User: Which surface of the alphaproteobacterial regulatory protein GemA does this minibinder cover?

Target: MAHTAAWHKANRAIRAACKERHIDEDQRKLIMEDVTGKTSSRDCTAQELESVLDSINGQTQQRHDFKPATKAYVRLIWALWNDLDSRGGVKFDDTRQGLVFFVNKFRSKDKQLADPRQLDWLTYKEATPIIEAIKNMIERLKKGKP

Starting binder: SKEFKKKKDEITDNFVEKFDKEQKKFQSQLKKIEEKAKKNGKFDPETEKELEKLEEKFDKRFNKLLDKFDKELEKLYKEYQQQKKEEENQ

Backbone model:
Amino acid sequence: MAHTAAWHKANRAIRAACKERHIDEDQRKLIMEDVTGKTSSRDCTAQELESVLDSINGQTQQRHDFKPATKAYVRLIWALWNDLDSRGGVKFDDTRQGLVFFVNKFRSKDKQLADPRQLDWLTYKEATPIIEAIKNMIERLKKGKP
Amino acid sequence: SKEFKKKKDEITDNFVEKFDKEQKKFQSQLKKIEEKAKKNGKFDPETEKELEKLEEKFDKRFNKLLDKFDKELEKLYKEYQQQKKEEENQ
Repeated sequence: MAHTAAWHKANRAIRAACKERHIDEDQRKLIMEDVTGKTSSRDCTAQELESVLDSINGQTQQRHDFKPATKAYVRLIWALWNDLDSRGGVKFDDTRQGLVFFVNKFRSKDKQLADPRQLDWLTYKEATPIIEAIKNMIERLKKGKP
Repeated sequence: SKEFKKKKDEITDNFVEKFDKEQKKFQSQLKKIEEKAKKNGKFDPETEKELEKLEEKFDKRFNKLLDKFDKELEKLYKEYQQQKKEEENQ
């Protein structure tokens, strides 16, 4: 698609706003998908890109709602959970949703996670007991389990 | 195969051991910052900066271990695929 001068101006403004606010590519795509239904700026009109820019600039409160890049401790939780699963230690039909159920045992009823993507919201402090619990479950299986 | 699973478990166990050592270092340093904050009676902006710097430092260290783990698993998978290909030719 040939892109107008307005499109290029809006695209540059989005890139500048993301750089200023430390919004990475994954977060930019989430914002763009939420506003336009599209993940690529090449598929957007200039008007759609302006709406994305308005969303970025108007979301000071939404800084608290931005999904952060996946942290190493979340990567570790997945690696340990996958190891537990490979040893037969995960008793859920849906292995990925099973981790969410497990993690929710450590969270209050008003802060329950709905799906696996929300694990990226965990802090280091919240992740520590979860990591230790999964490690203990793996160790029990290694020692002759079940 | 059985040999593939054994090698995978060995790679994973080694990674977990290394990660655990780094996790203990992180927890020790975190505890020192938290004890310093208790003496002050509450978290202040300087304490929040120390916590952020510590988390960022160890996030980089943990990601290095995870990246190495991912590479070791990828290498094992490629070796398994090649071995399976050679068995089909016999």

Model: Its two helices cover a helical face where GemA's A72, L76 and Y124 offer packing surfaces and R75, R87, K135 and K142 offer positive charges. All structures and binding effects here are computed, not measured. Each candidate modifies the best design so far, called the reference.

User: How does binding shift, if at all, with Q23->E, F26->Y and N63->E?

Model: It is predicted to shift sharply downward. In the reference, binder Q23 grazes target T128, F26 rests against target Y124, and N63 hydrogen-bonds to target R75. The candidate has no reliable placement, so its contacts cannot explain the loss.

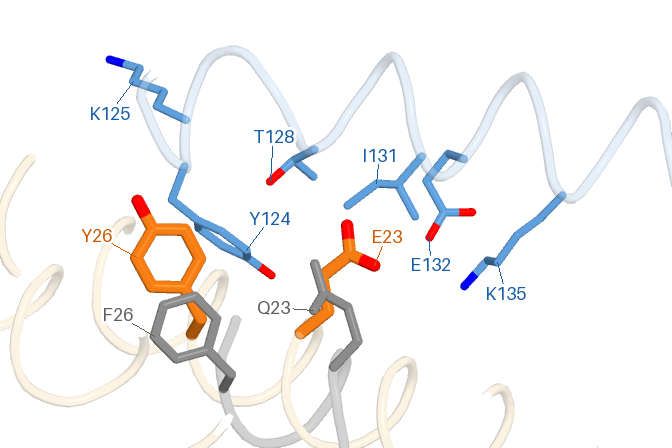
Q23->E and F26->Y near target Y124 and T128, with old side chains gray, new ones orange and target residues blue. The close-ups each come from a single predicted structure, whose polar contacts are dashed; the discussion ignores those that don't recur across predictions.

User: Stronger or weaker with F19->Y, F62->L and L66->Y?

Model: Much weaker, by prediction. The original side chains cover target L76, A72 and R75, and no convincing complex emerges with their replacements. Burying tyrosine hydroxyls may be costly, but no change is isolated.

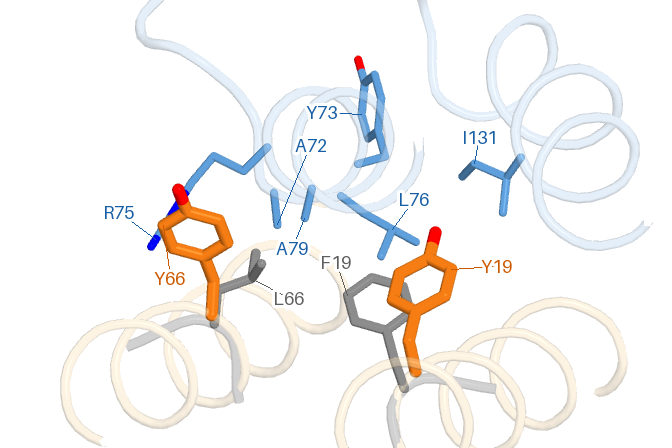
L66->Y and F19->Y overlaid on the reference pose, near target A72, R75 and L76.

User: What would you anticipate from F19->Y with L66->M?

Model: A large predicted decline. The same packing against target L76, A72 and R75 is altered, and docking becomes uncertain. F19->Y is a shared suspect, though flexible methionine may also replace leucine poorly.

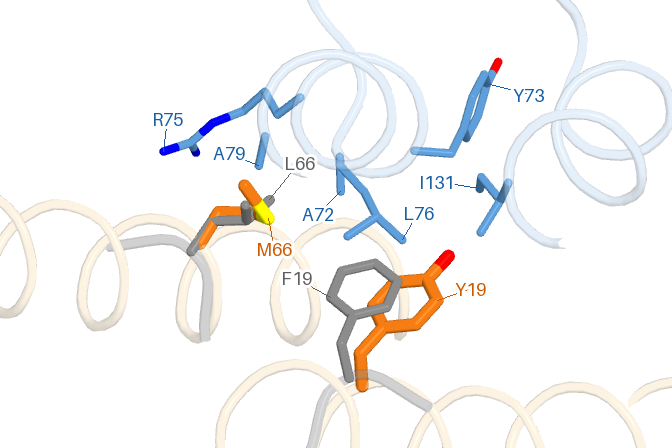
L66->M and F19->Y near target A72, R75 and L76.

User: Which way does binding move with E55->R and D67->N?

Model: Downward, in the model. Binder residue 55 leaves target Y124 and puts a positive charge near target K67, while binder residue 67 trades its salt bridge to target R75 for a hydrogen bond. Both plausibly worsen the electrostatics, although the shifted binder's K8 gains a hydrogen bond to target S86.

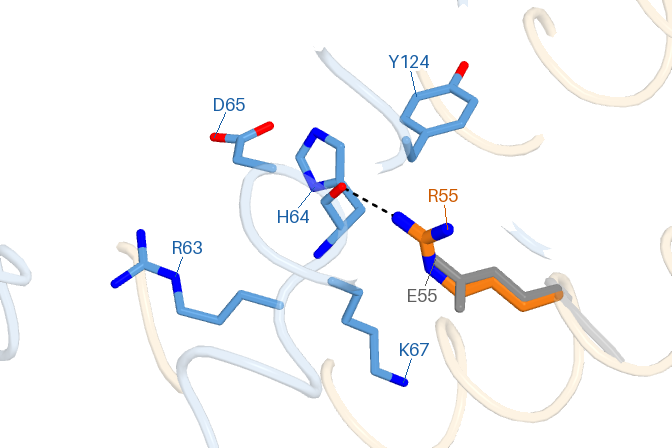
E55->R near target K67 and Y124, with the old binder overlaid on the new pose.

User: Pick the word for D9->H, N63->A and Y77->F: stronger or weaker?

Model: Stronger, as computed, and this becomes the reference. Binder D9 pairs with target R87 but sits near the negative D83; histidine lies against R87 and hydrogen-bonds to target S86, possibly easing repulsion. Binder A63 gives up the hydrogen bond to target R75, and residue 77 makes no lasting contact either way. The credit cannot be divided.

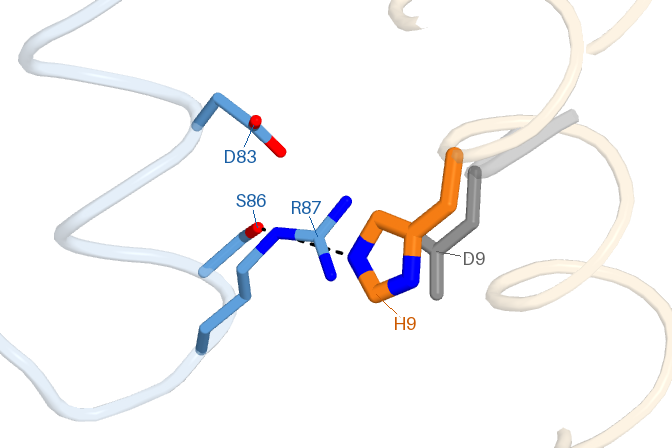
D9->H beside target D83, S86 and R87.

User: What should I expect from Q23->F and F62->I?

Model: A steep decline in predicted binding. Binder residue 23 exchanges a hydrogen bond to target Y124 for packing against T128, I131 and E132, while binder I62 touches target L76 as well as A72. The binder moves, and its Q27 also loses a hydrogen bond to Y124. The added packing may come at the expense of overall fit.

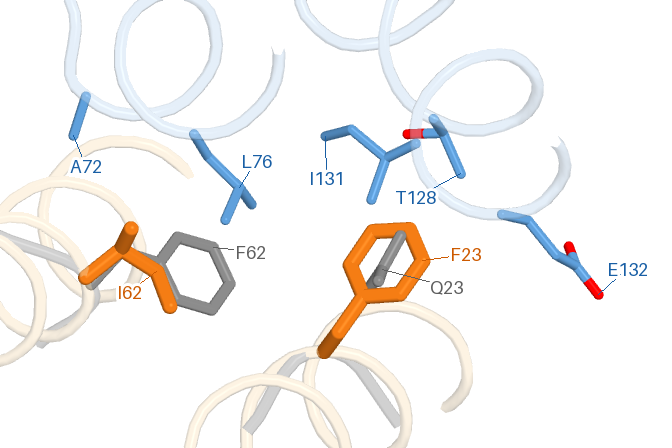
Q23->F and F62->I near target A72, L76 and I131, with the old binder overlaid on the new pose.

User: Does binding shift with F62->K and L66->F?

Model: Far downward, the prediction says. Both original residues lie against target A72, and the candidate finds no dependable position. A charge and a bulkier ring may suit this nonpolar spot poorly.

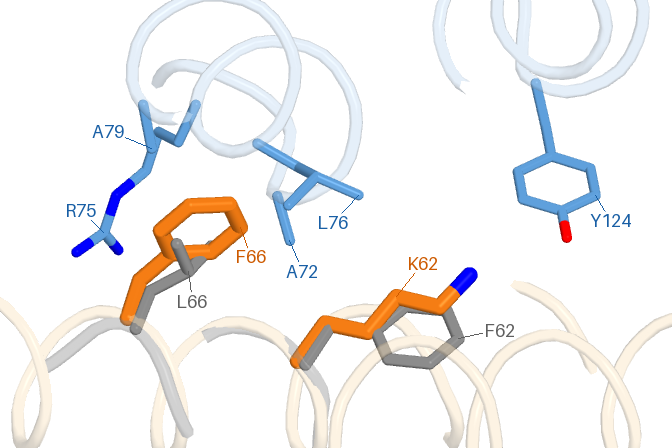
L66->F and F62->K overlaid on the reference pose, near target A72, R75 and L76.

User: Is binding stronger or weaker with F4->Y and F62->L?

Model: Stronger in the model, so both carry forward. Where binder F62 meets only target A72, leucine also reaches Y73 and L76. Binder F19 gains packing against target I131, and F58 against target Y124. Residue 4 has no stable contact before or after, so leucine's fit is the likelier cause, suggesting that its earlier failure comes from the accompanying tyrosines.

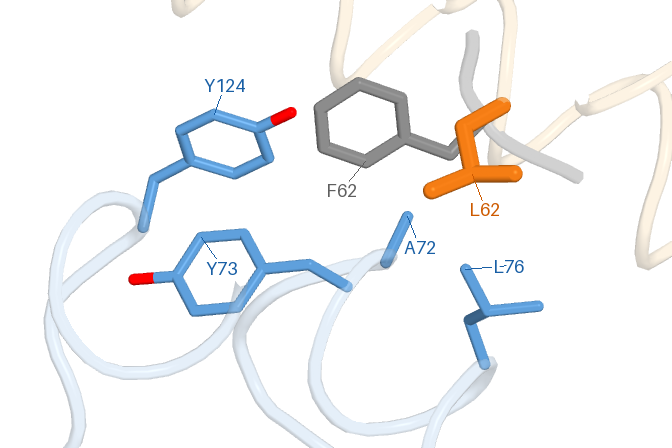
F62->L among target A72, Y73 and L76.

User: What outcome would F19->Y, L62->M and D67->T bring?

Model: A large computed decline. These changes disturb packing around target L76 and remove a charge that pairs with target R75. No trustworthy arrangement results, as with the other candidates containing F19->Y.

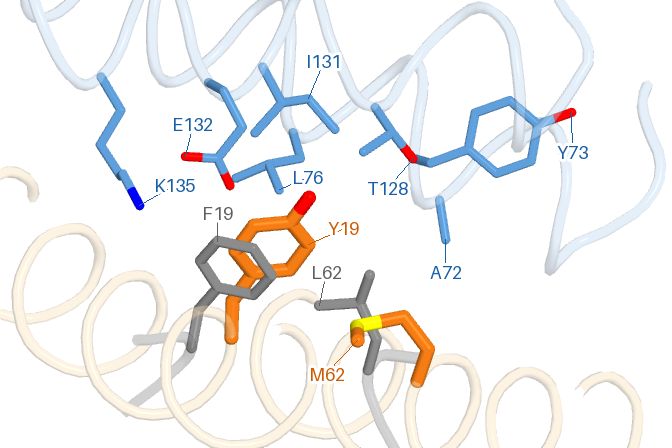
F19->Y and L62->M near target A72, L76 and I131.

User: How does binding respond to K5->E, F58->L and L62->Y?

Model: It is predicted to fall steeply. Binder residue 5 loses its hydrogen bond to the backbone of target S86, L58 only brushes target Y124, and Y62 keeps target A72 but loses Y73 and L76. Thinner packing probably contributes.

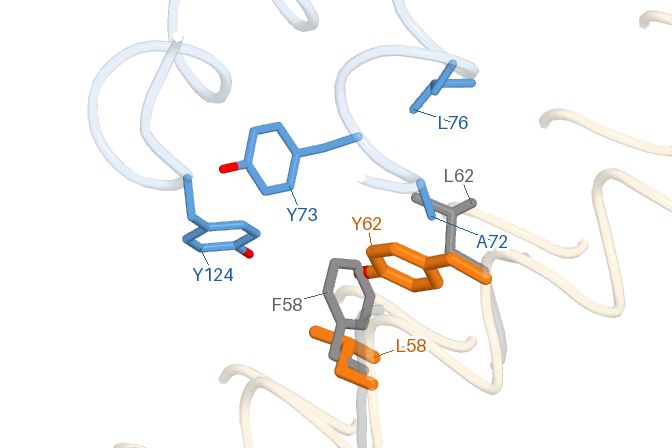
L62->Y and F58->L near target A72, L76 and Y124.

User: Stronger or weaker for D13->Q, F15->K and Q81->N?

Model: Far weaker, as modelled, with no credible pose. In the reference, binder D13 pairs with target R87 and K142, F15 covers target L76, and Q81 has no regular partner. Losing salt bridges while putting a charge beside leucine is a plausible cause.

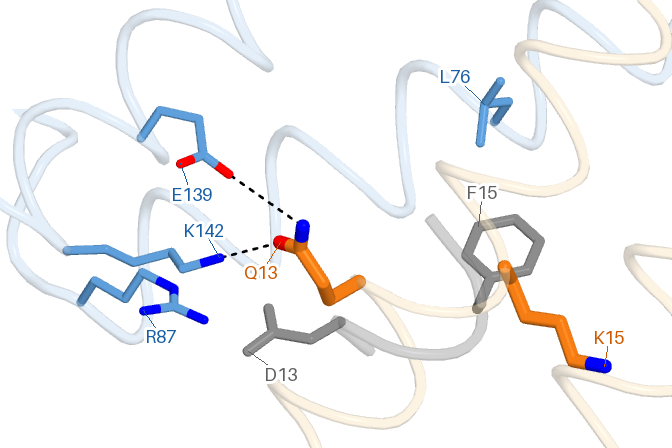
D13->Q and F15->K near target L76, R87 and K142.

User: What do you anticipate for D59->P and A63->E?

Model: A predicted decline. Binder D59 hydrogen-bonds to the backbone of target A72; proline cannot do likewise and meets target T70 in a shifted pose. It may also strain the helix. Binder residue 63 still only skims the target.

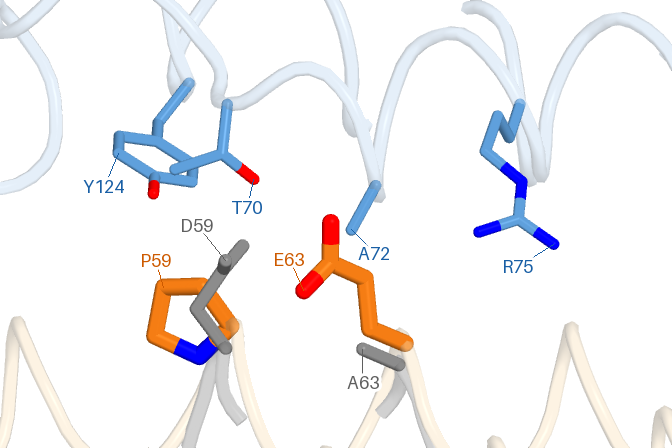
D59->P and A63->E near target T70, A72 and R75, with the old binder overlaid on the new pose.

User: Is there any shift with A63->N and K85->A?

Model: A downward one, by prediction. Binder N63 regains its hydrogen bond to target R75, but D59 loses packing against target K71 and A72, and L66 against target L76. Binder residue 85 has no consistent contact either way, so a small residue at 63 may let its neighbors settle closer.

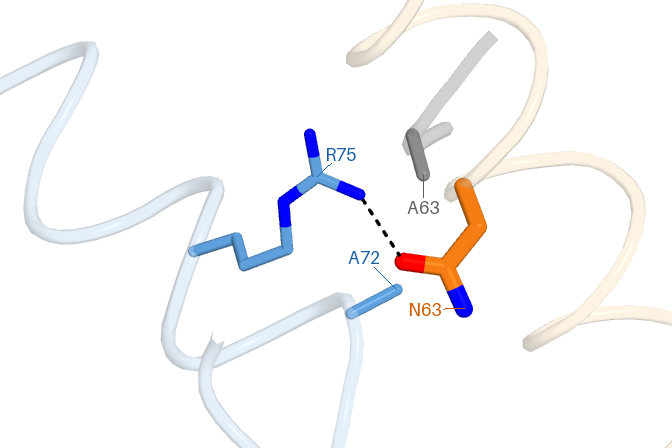
A63->N beside target A72 and R75.

User: Which word fits F15->Y with D70->S, stronger or weaker?

Model: Stronger, as predicted, making this the reference. The binder repositions, with its residue 15 leaving target L76 and its residue 70 losing a salt bridge to target R75. Neither replacement finds a steady partner, so the contacts do not explain the gain.

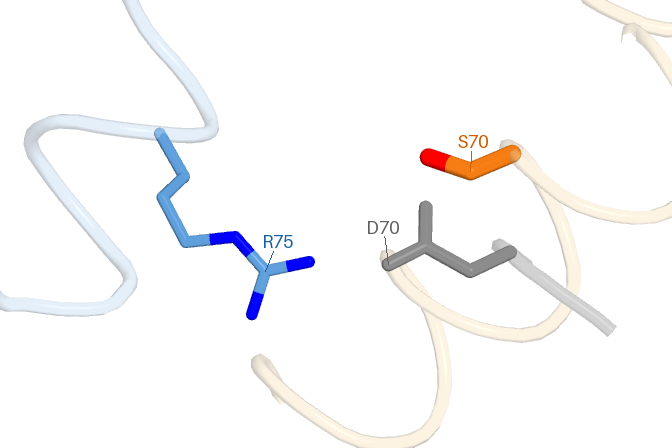
D70->S near target R75.

User: What would come of F77->I and Y80->W?

Model: Essentially no change in predicted binding, so the reference stays. Neither binder position engages the target consistently, before or after.

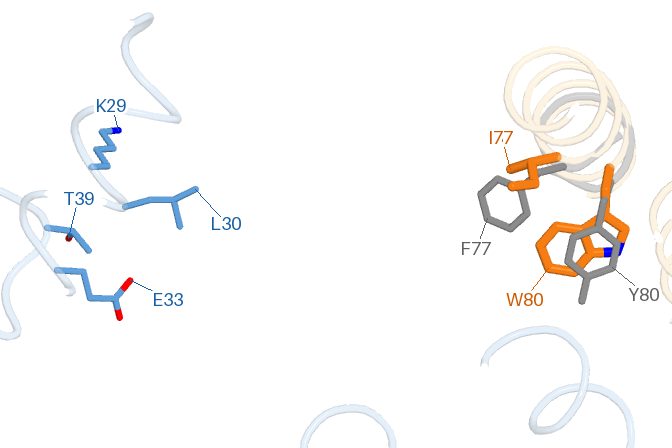
F77->I and Y80->W with target K29, L30 and E33.

User: Where does binding go with F19->L and E74->K?

Model: Sharply downward in the model, which gives no reliable complex. Binder F19 rests on target L76 whereas E74 has no lasting contact, so losing the ring is the likelier cause.

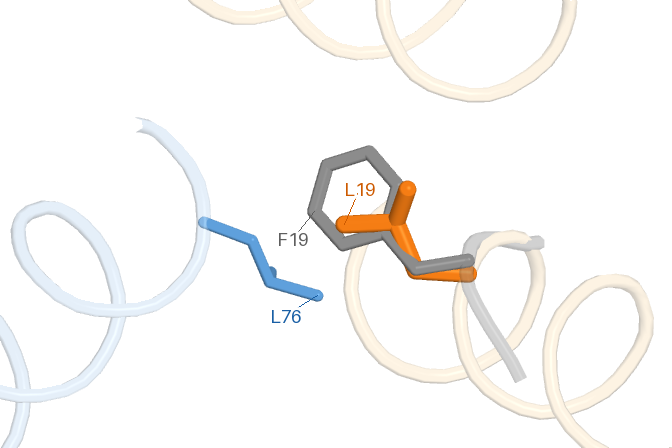
F19->L beside target L76.

User: Stronger or weaker with D13->P and L62->E?

Model: Much weaker, as computed, and the placement is uncertain. Proline removes the salt bridges to target R87 and K142 and may distort the first helix, while glutamate brings charge to where leucine meets target A72 and L76.

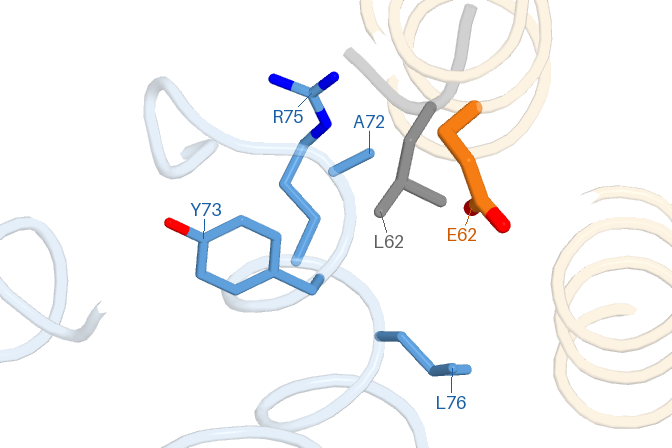
L62->E near target A72, Y73 and L76.

User: Which design comes out best, and what does this target want?

Model: The best carries F4->Y, D9->H, F15->Y, F62->L, N63->A, D70->S and Y77->F. It is predicted to bind far better than the start, with a confidently modelled interface.

Final binder: SKEYKKKKHEITDNYVEKFDKEQKKFQSQLKKIEEKAKKNGKFDPETEKELEKLEEKFDKRLAKLLDKFSKELEKLFKEYQQQKKEEENQ

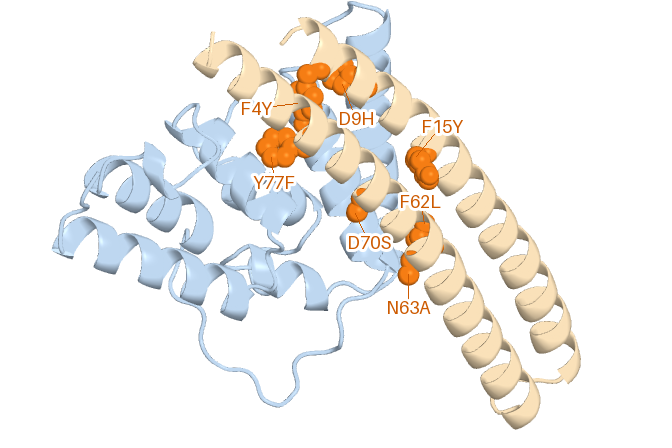
The final complex, with the target pale blue, the binder pale orange and changed side chains as orange spheres.

The predictions favor a nonpolar center, with binder F19 on target L76, leucines at 62 and 66 around target A72, and the rings of F26 and F58 against target Y124. Alanine appears to suit binder position 63.

Around that center, they favor binder aspartates: D13 facing target R87 and K142, D20 facing K135, D67 facing R75, and D59 at the backbone of A72. Binder H9, Q23 and Q27 add hydrogen bonds to target S86, K135 and Y124, respectively.

They disfavor replacing binder F19 with tyrosine or leucine, putting charges or rings at 62, enlarging L66, and introducing proline at helical contact positions. Because every candidate combines changes, these preferences for individual positions remain inferences.